# Designing a minibinder against a DUF4332 protein

The target is a DUF4332 domain-containing protein from Cyanobacteriota.

Target sequence: MQGKSWPINKLPRLDETTRSRLESLGIQTTEDLLKKGQTAAGKSAIAHHLQQKPQQINKWLIMADLARVESVGCDYCGLLLHGGIASIEQLSQMHPQKLHRQILKLQVSLFKRKDYCPPVETVQKWIQEAKQLIINN

Starting binder: NEEMLEAFLKAFLMFYNDDDPEEKRIGFIMLFNEAEEEEDLEALRKILDELEEDMTEEQKKEFKEFRKEIFSGSN

Modelled complex:
């Protein structure tokens, strides 16, 4: 699997109890999560083991996939999901100025803060790296 | 463009259909921001109509009130 892999506890909203339960399934990284969550049966087994709703597992799987883009990582995967981006393919097709504007609106709407919005150059890098992952796939 | 909107709507539904009020609020923000950016509001409206067709009657009632709130009665 191409792209960056992260310690699983770096994913948003993934607490220590969840990390420990994932570790007992042999899931220590975002790559491990993606591999075991590839199938509906795998997702269901993870959700059951964690005592979590299937949609929470889907959110973590999407964030783990987006985090394969190195400049997105675990710092921005949640923000992108909140912006309606659910795949690297989708990210790769975004117009940088539009995506930057959408992120700014999200920061104001969710956190009432503009100063956490990354500059447009960072957003451009996300899109370029996403395109590279698709090409190298 | 159609594929991009469909991907957005899948993400939206993960939040909108959550029982947690905070997650549903995120869904509201996602759709509101998308509606502000969408140059072809008729295309967005058509896709939302298609989503609604797969809902239960109770879900449809809630979703129609949700859409009115976002579009200020334009739907």
């Amino acid at each position: 699997m191409q792209g960056k892999s992260w310690p699983i506890n770096k994913l948003p909203r993934l607490d220590e109890t969840t990390r420990s339960r994932l570790e007992s399934l042999g899931i220590q990284t975002t790559e491990d999560l993606l591999k075991k969550g590839q199938t509906a049966a795998g997702k269901s087994a993870i959700a059951h083991h964690l005592q979590q709703k299937p949609q929470q597992i889907n959110k973590w799987l999407i964030m783990a996939d987006l985090a394969r883009v190195e400049s997105v990582g675990c710092d921005y995967c949640g923000l992108l999901l909140h912006g309606g981006i659910a795949s690297i393919e989708q990210l790769s097709q975004m117009h940088p100025q539009k995506l930057h504007r959408q992120i700014l609106k999200l920061q104001v709407s969710l956190f009432k803060r503009k100063d956490y919005c990354p500059p447009v150059e960072t957003v451009q890098k996300w899109i370029q790296e996403a395109k590279q992952l698709i090409i190298n796939n | 463009n159609e594929e991009m909107l469909e991907a957005f709507l899948k993400a939206f539904l993960m939040f909108y259909n959550d029982d947690d009020p905070e997650e549903k609020r995120i869904g509201f923000i996602m759709l509101f921001n998308e509606a502000e950016e969408e140059e072809d509001l008729e295309a967005l409206r058509k896709i939302l109509d298609e989503l609604e067709e797969d809902m239960t009657e109770e879900q449809k009632k809630e979703f129609k009130e949700f859409r009115k709130e976002i579009f200020s009665g334009s739907n």

All structures here are computed models of target and binder, and all binding outcomes are predictions, not measurements.

## The first helix and its neighbors

What Asn17→Ile does to predicted binding is weaken it sharply relative to the template, the best binder so far and for now the starting sequence. Asn17, in the binder's first helix, only grazes target Gln55. The mutation trades a polar amide for a branched hydrocarbon, but the variant has no reliable pose from which to read a cause.

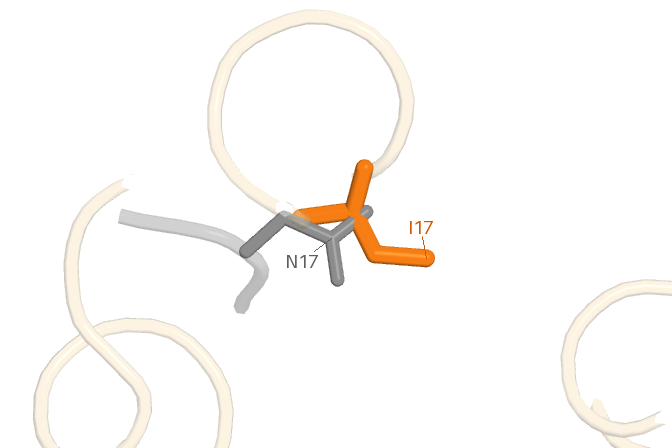
Asn17→Ile overlaid on the template's pose with no target residue near enough to draw, in close-up colors of gray for the old side chain, orange for the new and blue for the target. Throughout, dashed lines are the polar contacts of just the one model drawn; the text counts only contacts that most of the models share.

For Ala7→Glu/Ile47→Glu, the predicted verdict is improved binding, and this variant becomes the template. Glu7, in the first helix, rests against target Gln90 as alanine did, while position 47, in the third helix, makes no lasting target contact either way. Binder Met4 loses its contact with Gln90, and binder Arg25 no longer lies near the like charge of target Lys112. Added negative charge may suit a site rich in lysine and arginine, though neither mutation can be credited alone.

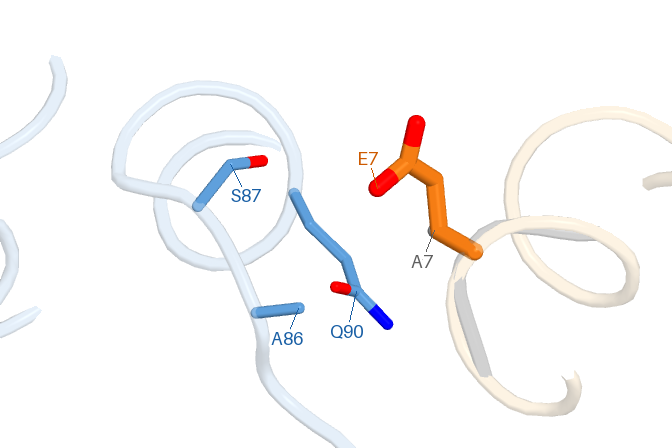
Ala7→Glu beside target Ala86, Ser87 and Gln90.

On this new template, the modeled effect of Asn17→Ile is again highly detrimental. A glancing contact with target Gln55 gives way to an uncertain pose, so the two added glutamates do not rescue the mutation.

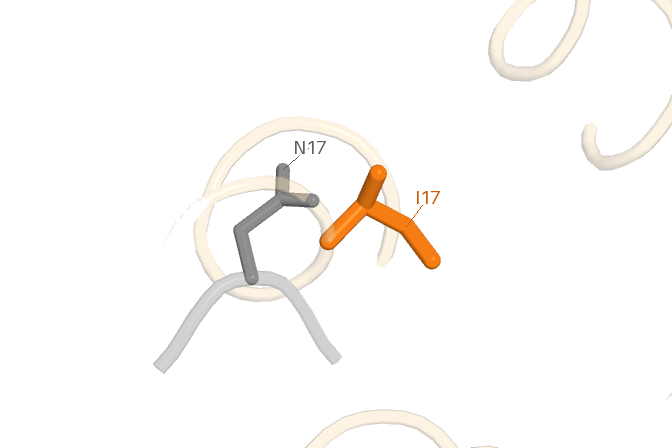
Asn17→Ile overlaid on the template's pose, with no target residue near enough to draw.

## The second helix, loop and rim

The Ile26→Leu variant is expected to bind much more weakly than the template. Ile26, in the binder's second helix, packs against target His82. Leucine keeps that contact and adds target Leu110, while binder Glu37 stops packing against target Arg101. These small shifts do not explain so large a loss, though the position may be sensitive to side-chain shape.

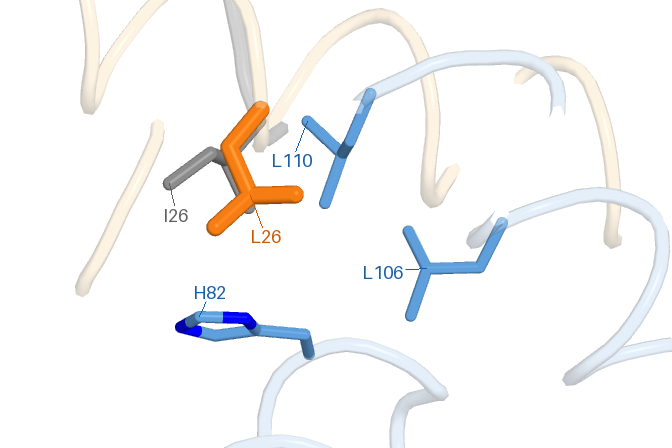
Ile26→Leu among target His82, Leu106 and Leu110.

Once Asn1→His is in the sequence, predicted affinity is lower. Asn1, at the binder's flexible tip, brushes target Gln93, whereas histidine finds no stable partner. So faint a contact is thin evidence for a cause.

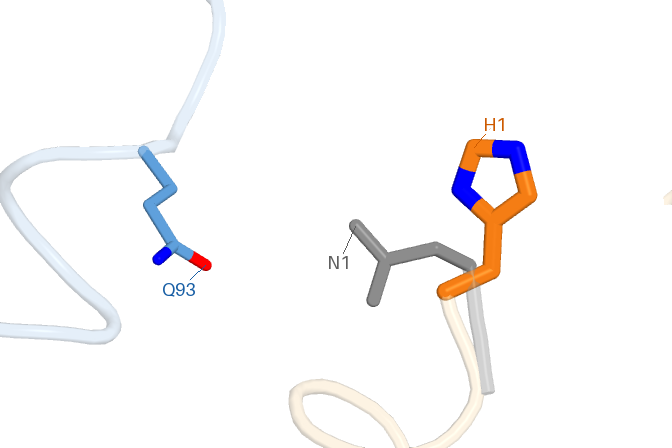
Asn1→His near target Gln93.

Given Glu23→Leu/Glu37→Asp, computed binding drops steeply. In the template's second helix, Glu23 forms salt bridges with target Arg13 and Lys59, and Glu37 with target Arg101 and Lys105. Leucine removes one charge, and aspartate holds the other on a shorter arm. Either could undermine the ion pairing, but the variant's pose is too uncertain to say.

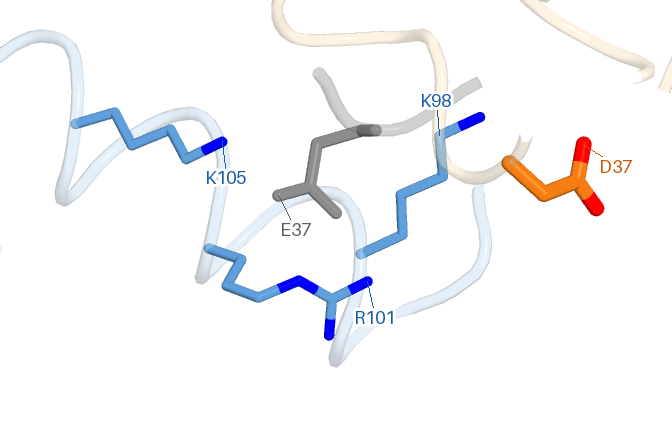
Glu37→Asp overlaid on the template's pose, with target Lys98, Arg101 and Lys105.

Asp18→Met/Asp20→Asn greatly weakens predicted binding. In the loop after the binder's first helix, Asp18 hydrogen-bonds to target Gln55 and pairs with target Lys59, while Asp20 has no regular partner. The variant settles into no dependable pose. Removing two negative charges beside a basic patch is a plausible cause, with each mutation's share unknown.

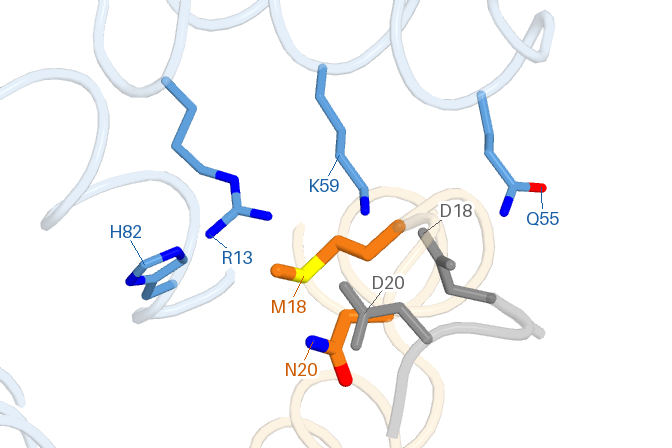
Asp18→Met/Asp20→Asn overlaid on the template's pose, with target Arg13, Gln55, Lys59 and His82.

The modeled verdict on Ile26→Asn is much worse binding. A small polar amide replaces the hydrocarbon that lay against target His82, and the model cannot place the binder with confidence. Together with the leucine result, this suggests that the position favors isoleucine's particular shape as well as its nonpolar surface.

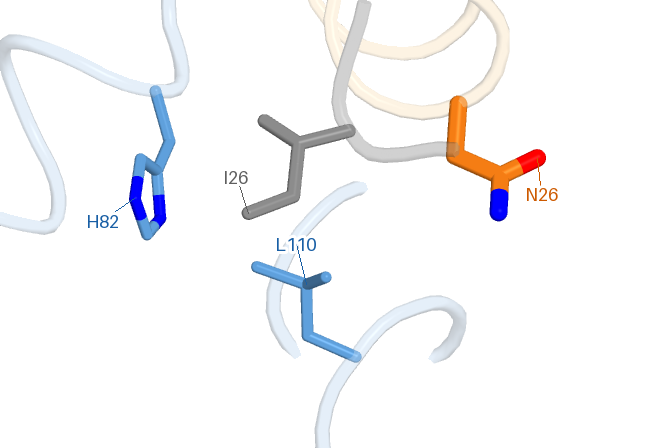
Ile26→Asn overlaid on the template's pose, with target His82 and Leu110.

The predicted effect of Glu34→Gln is essentially neutral, and the template stays. Both side chains, on the binder's second helix, only skim target Gln102. Unlike Glu23 and Glu37, this glutamate forms no salt bridge to the target, which probably makes its charge dispensable.

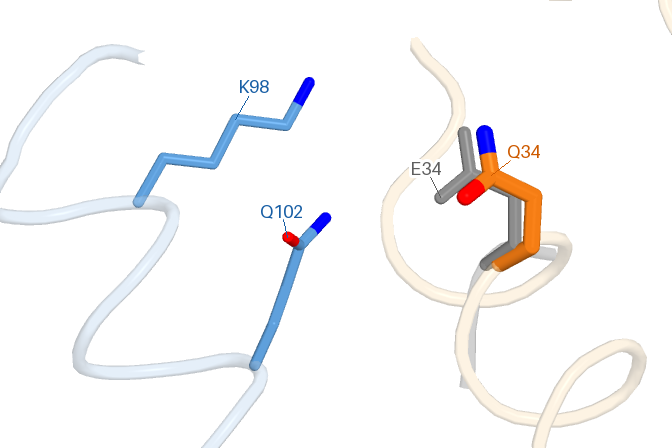
Glu34→Gln near target Lys98 and Gln102.

## The face against target Leu81, His82 and Gly84

The Glu7→Val/Phe8→Ser variant is expected to bind far more weakly than the template. Binder Glu7 lies against target Gln90, and Phe8 covers target Gly84, where the absence of a side chain lets a ring approach the backbone. Serine cannot supply that broad surface, and valine is a poorer helix former than glutamate. Either may contribute, as no trustworthy pose emerges.

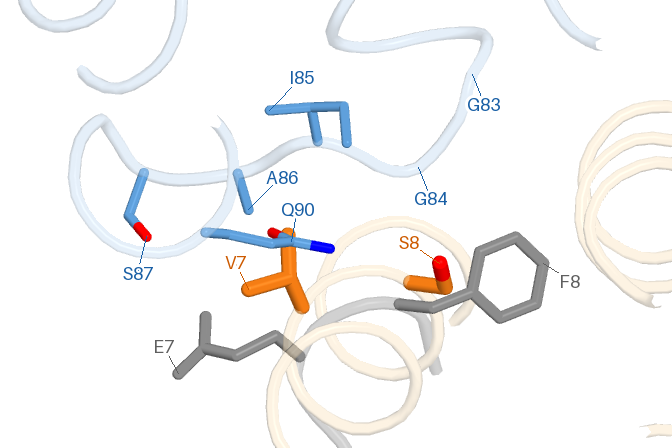
Glu7→Val/Phe8→Ser overlaid on the template's pose, with target Gly83 through Ser87 and Gln90.

With Ala11→Leu/Ile29→Lys in place, computed affinity is lower. Binder Leu11 retains alanine's contact with target Gly84 and adds Leu81. On the second helix, Lys29 keeps target Leu110 but loses Ser109. Binder Met30, Asn33 and Glu37 also lose their packing against target His82, Lys105 and Arg101, respectively. Extra bulk at 11 or positive charge at 29 may be easing that helix away.

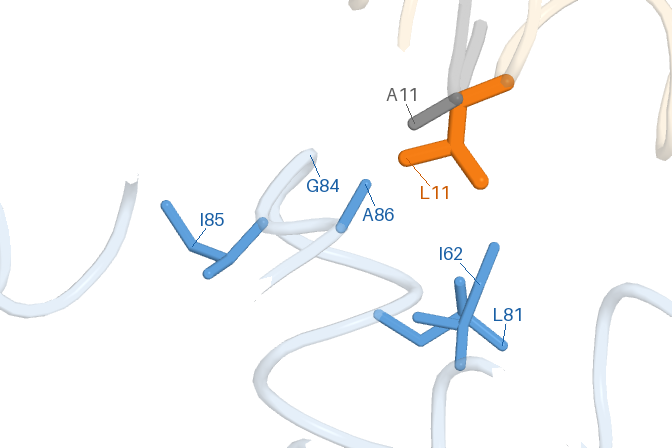
Ala11→Leu among target Ile62, Leu81, Gly84, Ile85 and Ala86.

Given Phe15→Tyr/Glu34→Leu, predicted binding stays about level, and the template is retained. Binder Tyr15 preserves phenylalanine's packing against target Lys59, Leu81 and His82 and adds a hydrogen bond to His82. Leu34 loses the faint contact with target Gln102, and binder Glu37 no longer packs against target Arg101. The new bond brings no evident net gain, perhaps because a hydroxyl must shed water to form it.

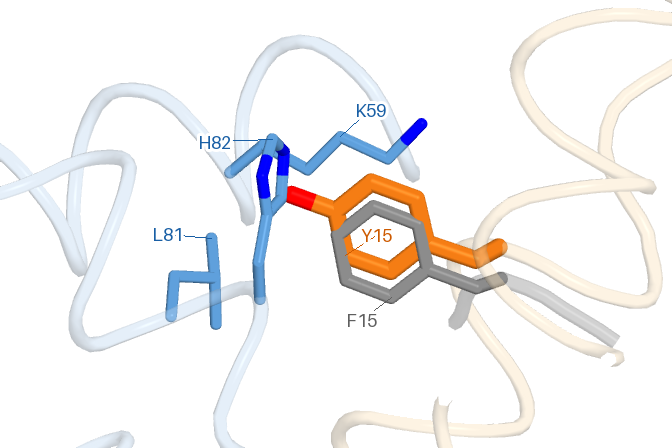
Phe15→Tyr against target Lys59, Leu81 and His82.

## Around target Gln55, Lys59 and Ser109

Met14→Leu strengthens predicted binding and is carried forward in the template. In the binder's first helix, methionine contacts target Lys59 and Ile62, whereas leucine contacts Asn58 and Lys59. Binder Met4 regains target Gln90, Asn17 gains a backbone hydrogen bond with target Gln55, and Asp18 pairs with target Lys53. The shorter, less flexible side chain may seat the helix better along its length.

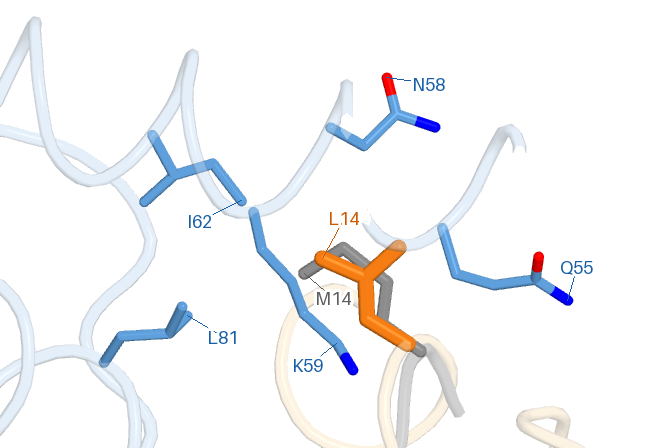
Met14→Leu among target Gln55, Asn58, Lys59, Ile62 and Leu81.

On the Leu14 template, the computed verdict for Asn17→Ile is much poorer binding. Binder Asn17 now has its backbone hydrogen bond with target Gln55, and the variant again lacks a credible pose. Since the mutation fared as badly without that bond, the cause may lie within the binder: asparagine suits helix ends, where branched isoleucine often fits awkwardly.

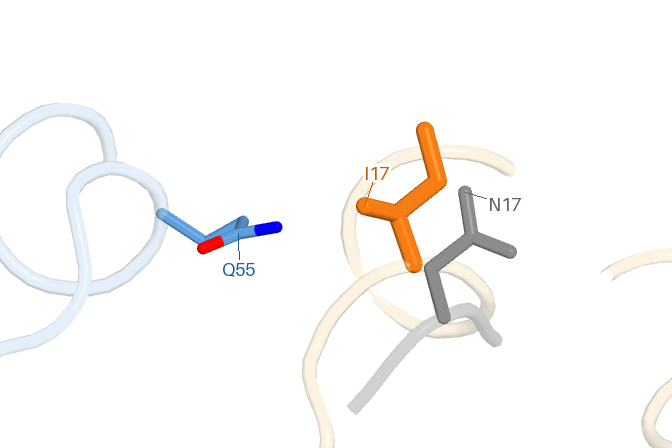
Asn17→Ile beside target Gln55.

The modeled effect of Phe15→Met/Asp54→Ser is favorable, and both mutations join the template. Binder Met15 touches the same target Lys59, Leu81 and His82 as the ring did, while position 54, in the third helix, has no lasting target contact before or after. Binder Leu14 now reaches target Gln55, Asp20 pairs with target Arg13, and Glu23 hydrogen-bonds to His82, although Asp18 loses target Lys53. Flexible methionine may let its neighbors settle closer, but Ser54 could also contribute.

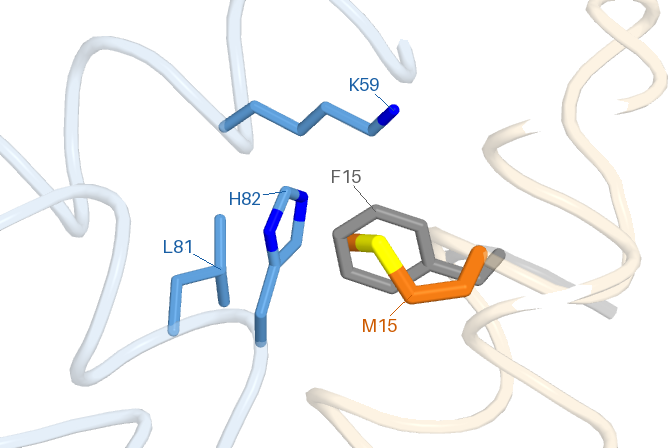
Phe15→Met against target Lys59, Leu81 and His82.

The Asn17→Ile/Arg25→Lys variant is predicted to bind far less well than the template. Binder Ile17 packs against target Gln55, which asparagine only grazes in this template, and Asp18 gains a salt bridge to target Arg13. On the second helix, Lys25 keeps arginine's contact with target Leu110 but loses its hydrogen bond to the backbone of target Ser109. That bond may matter, yet Ile17 alone did comparable harm on earlier templates, so lysine's cost is unknown.

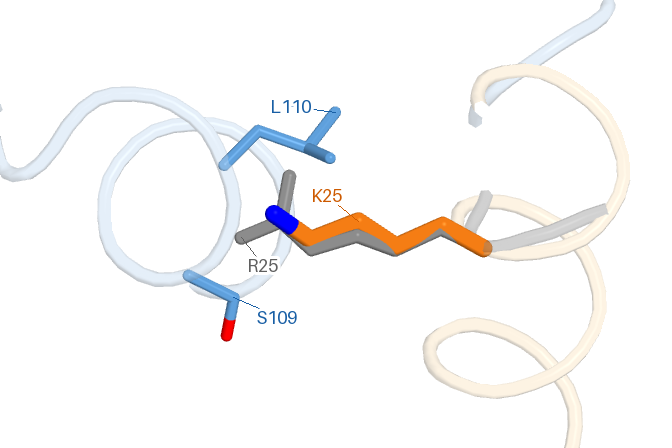
Arg25→Lys beside target Ser109 and Leu110.

## The assembled interface

The best design carries Ala7→Glu/Met14→Leu/Phe15→Met/Ile47→Glu/Asp54→Ser. It has a confidently modeled interface and is predicted to bind far better than the starting binder.

Final binder: NEEMLEEFLKAFLLMYNDDDPEEKRIGFIMLFNEAEEEEDLEALRKELDELEESMTEEQKKEFKEFRKEIFSGSN

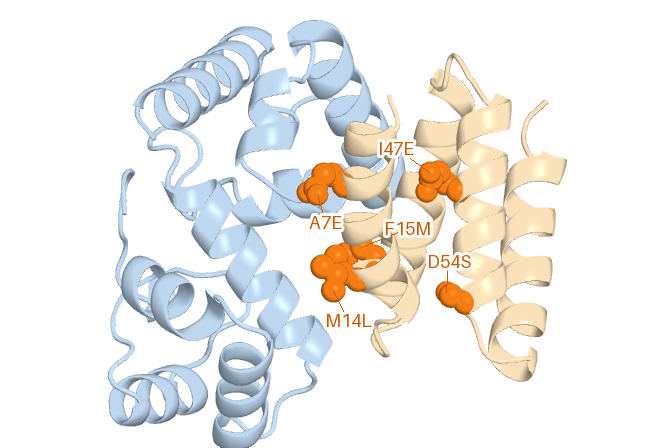
The final complex, with the target in pale blue, the binder in pale orange and side chains that differ from the start as orange spheres.

The predictions favor a nonpolar center presented by two helices. On the binder's first helix, Phe8 and a small Ala11 cover target Gly84, Leu14 lies against Gln55, Asn58 and Lys59, and Met15 meets Lys59, Leu81 and His82. On the second, Ile26 and Met30 pack against target His82, and Ile26 and Ile29 against Leu110. Single mutations directly support leucine at 14 and isoleucine at 26.

Around this center, the models favor acidic side chains facing the target's positive charges. Binder Asp18 and Glu23 pair with target Lys59, Asp19 with Lys53, Asp20 with Arg13, Glu36 with Lys105, and Glu37 with Arg101 and Lys105. Binder Glu7 and Arg25 add hydrogen bonds to target Ser87 and the Ser109 backbone, respectively, while position 34 appears tolerant.

The predictions argue against isoleucine at binder position 17, leucine or asparagine at 26, and histidine at 1. Paired mutations also counsel against removing or shortening the salt-bridging acids, shrinking Phe8, enlarging Ala11 or placing a positive charge at 29. An added contact is not enough by itself, since several variants gain one while their predicted binding falls.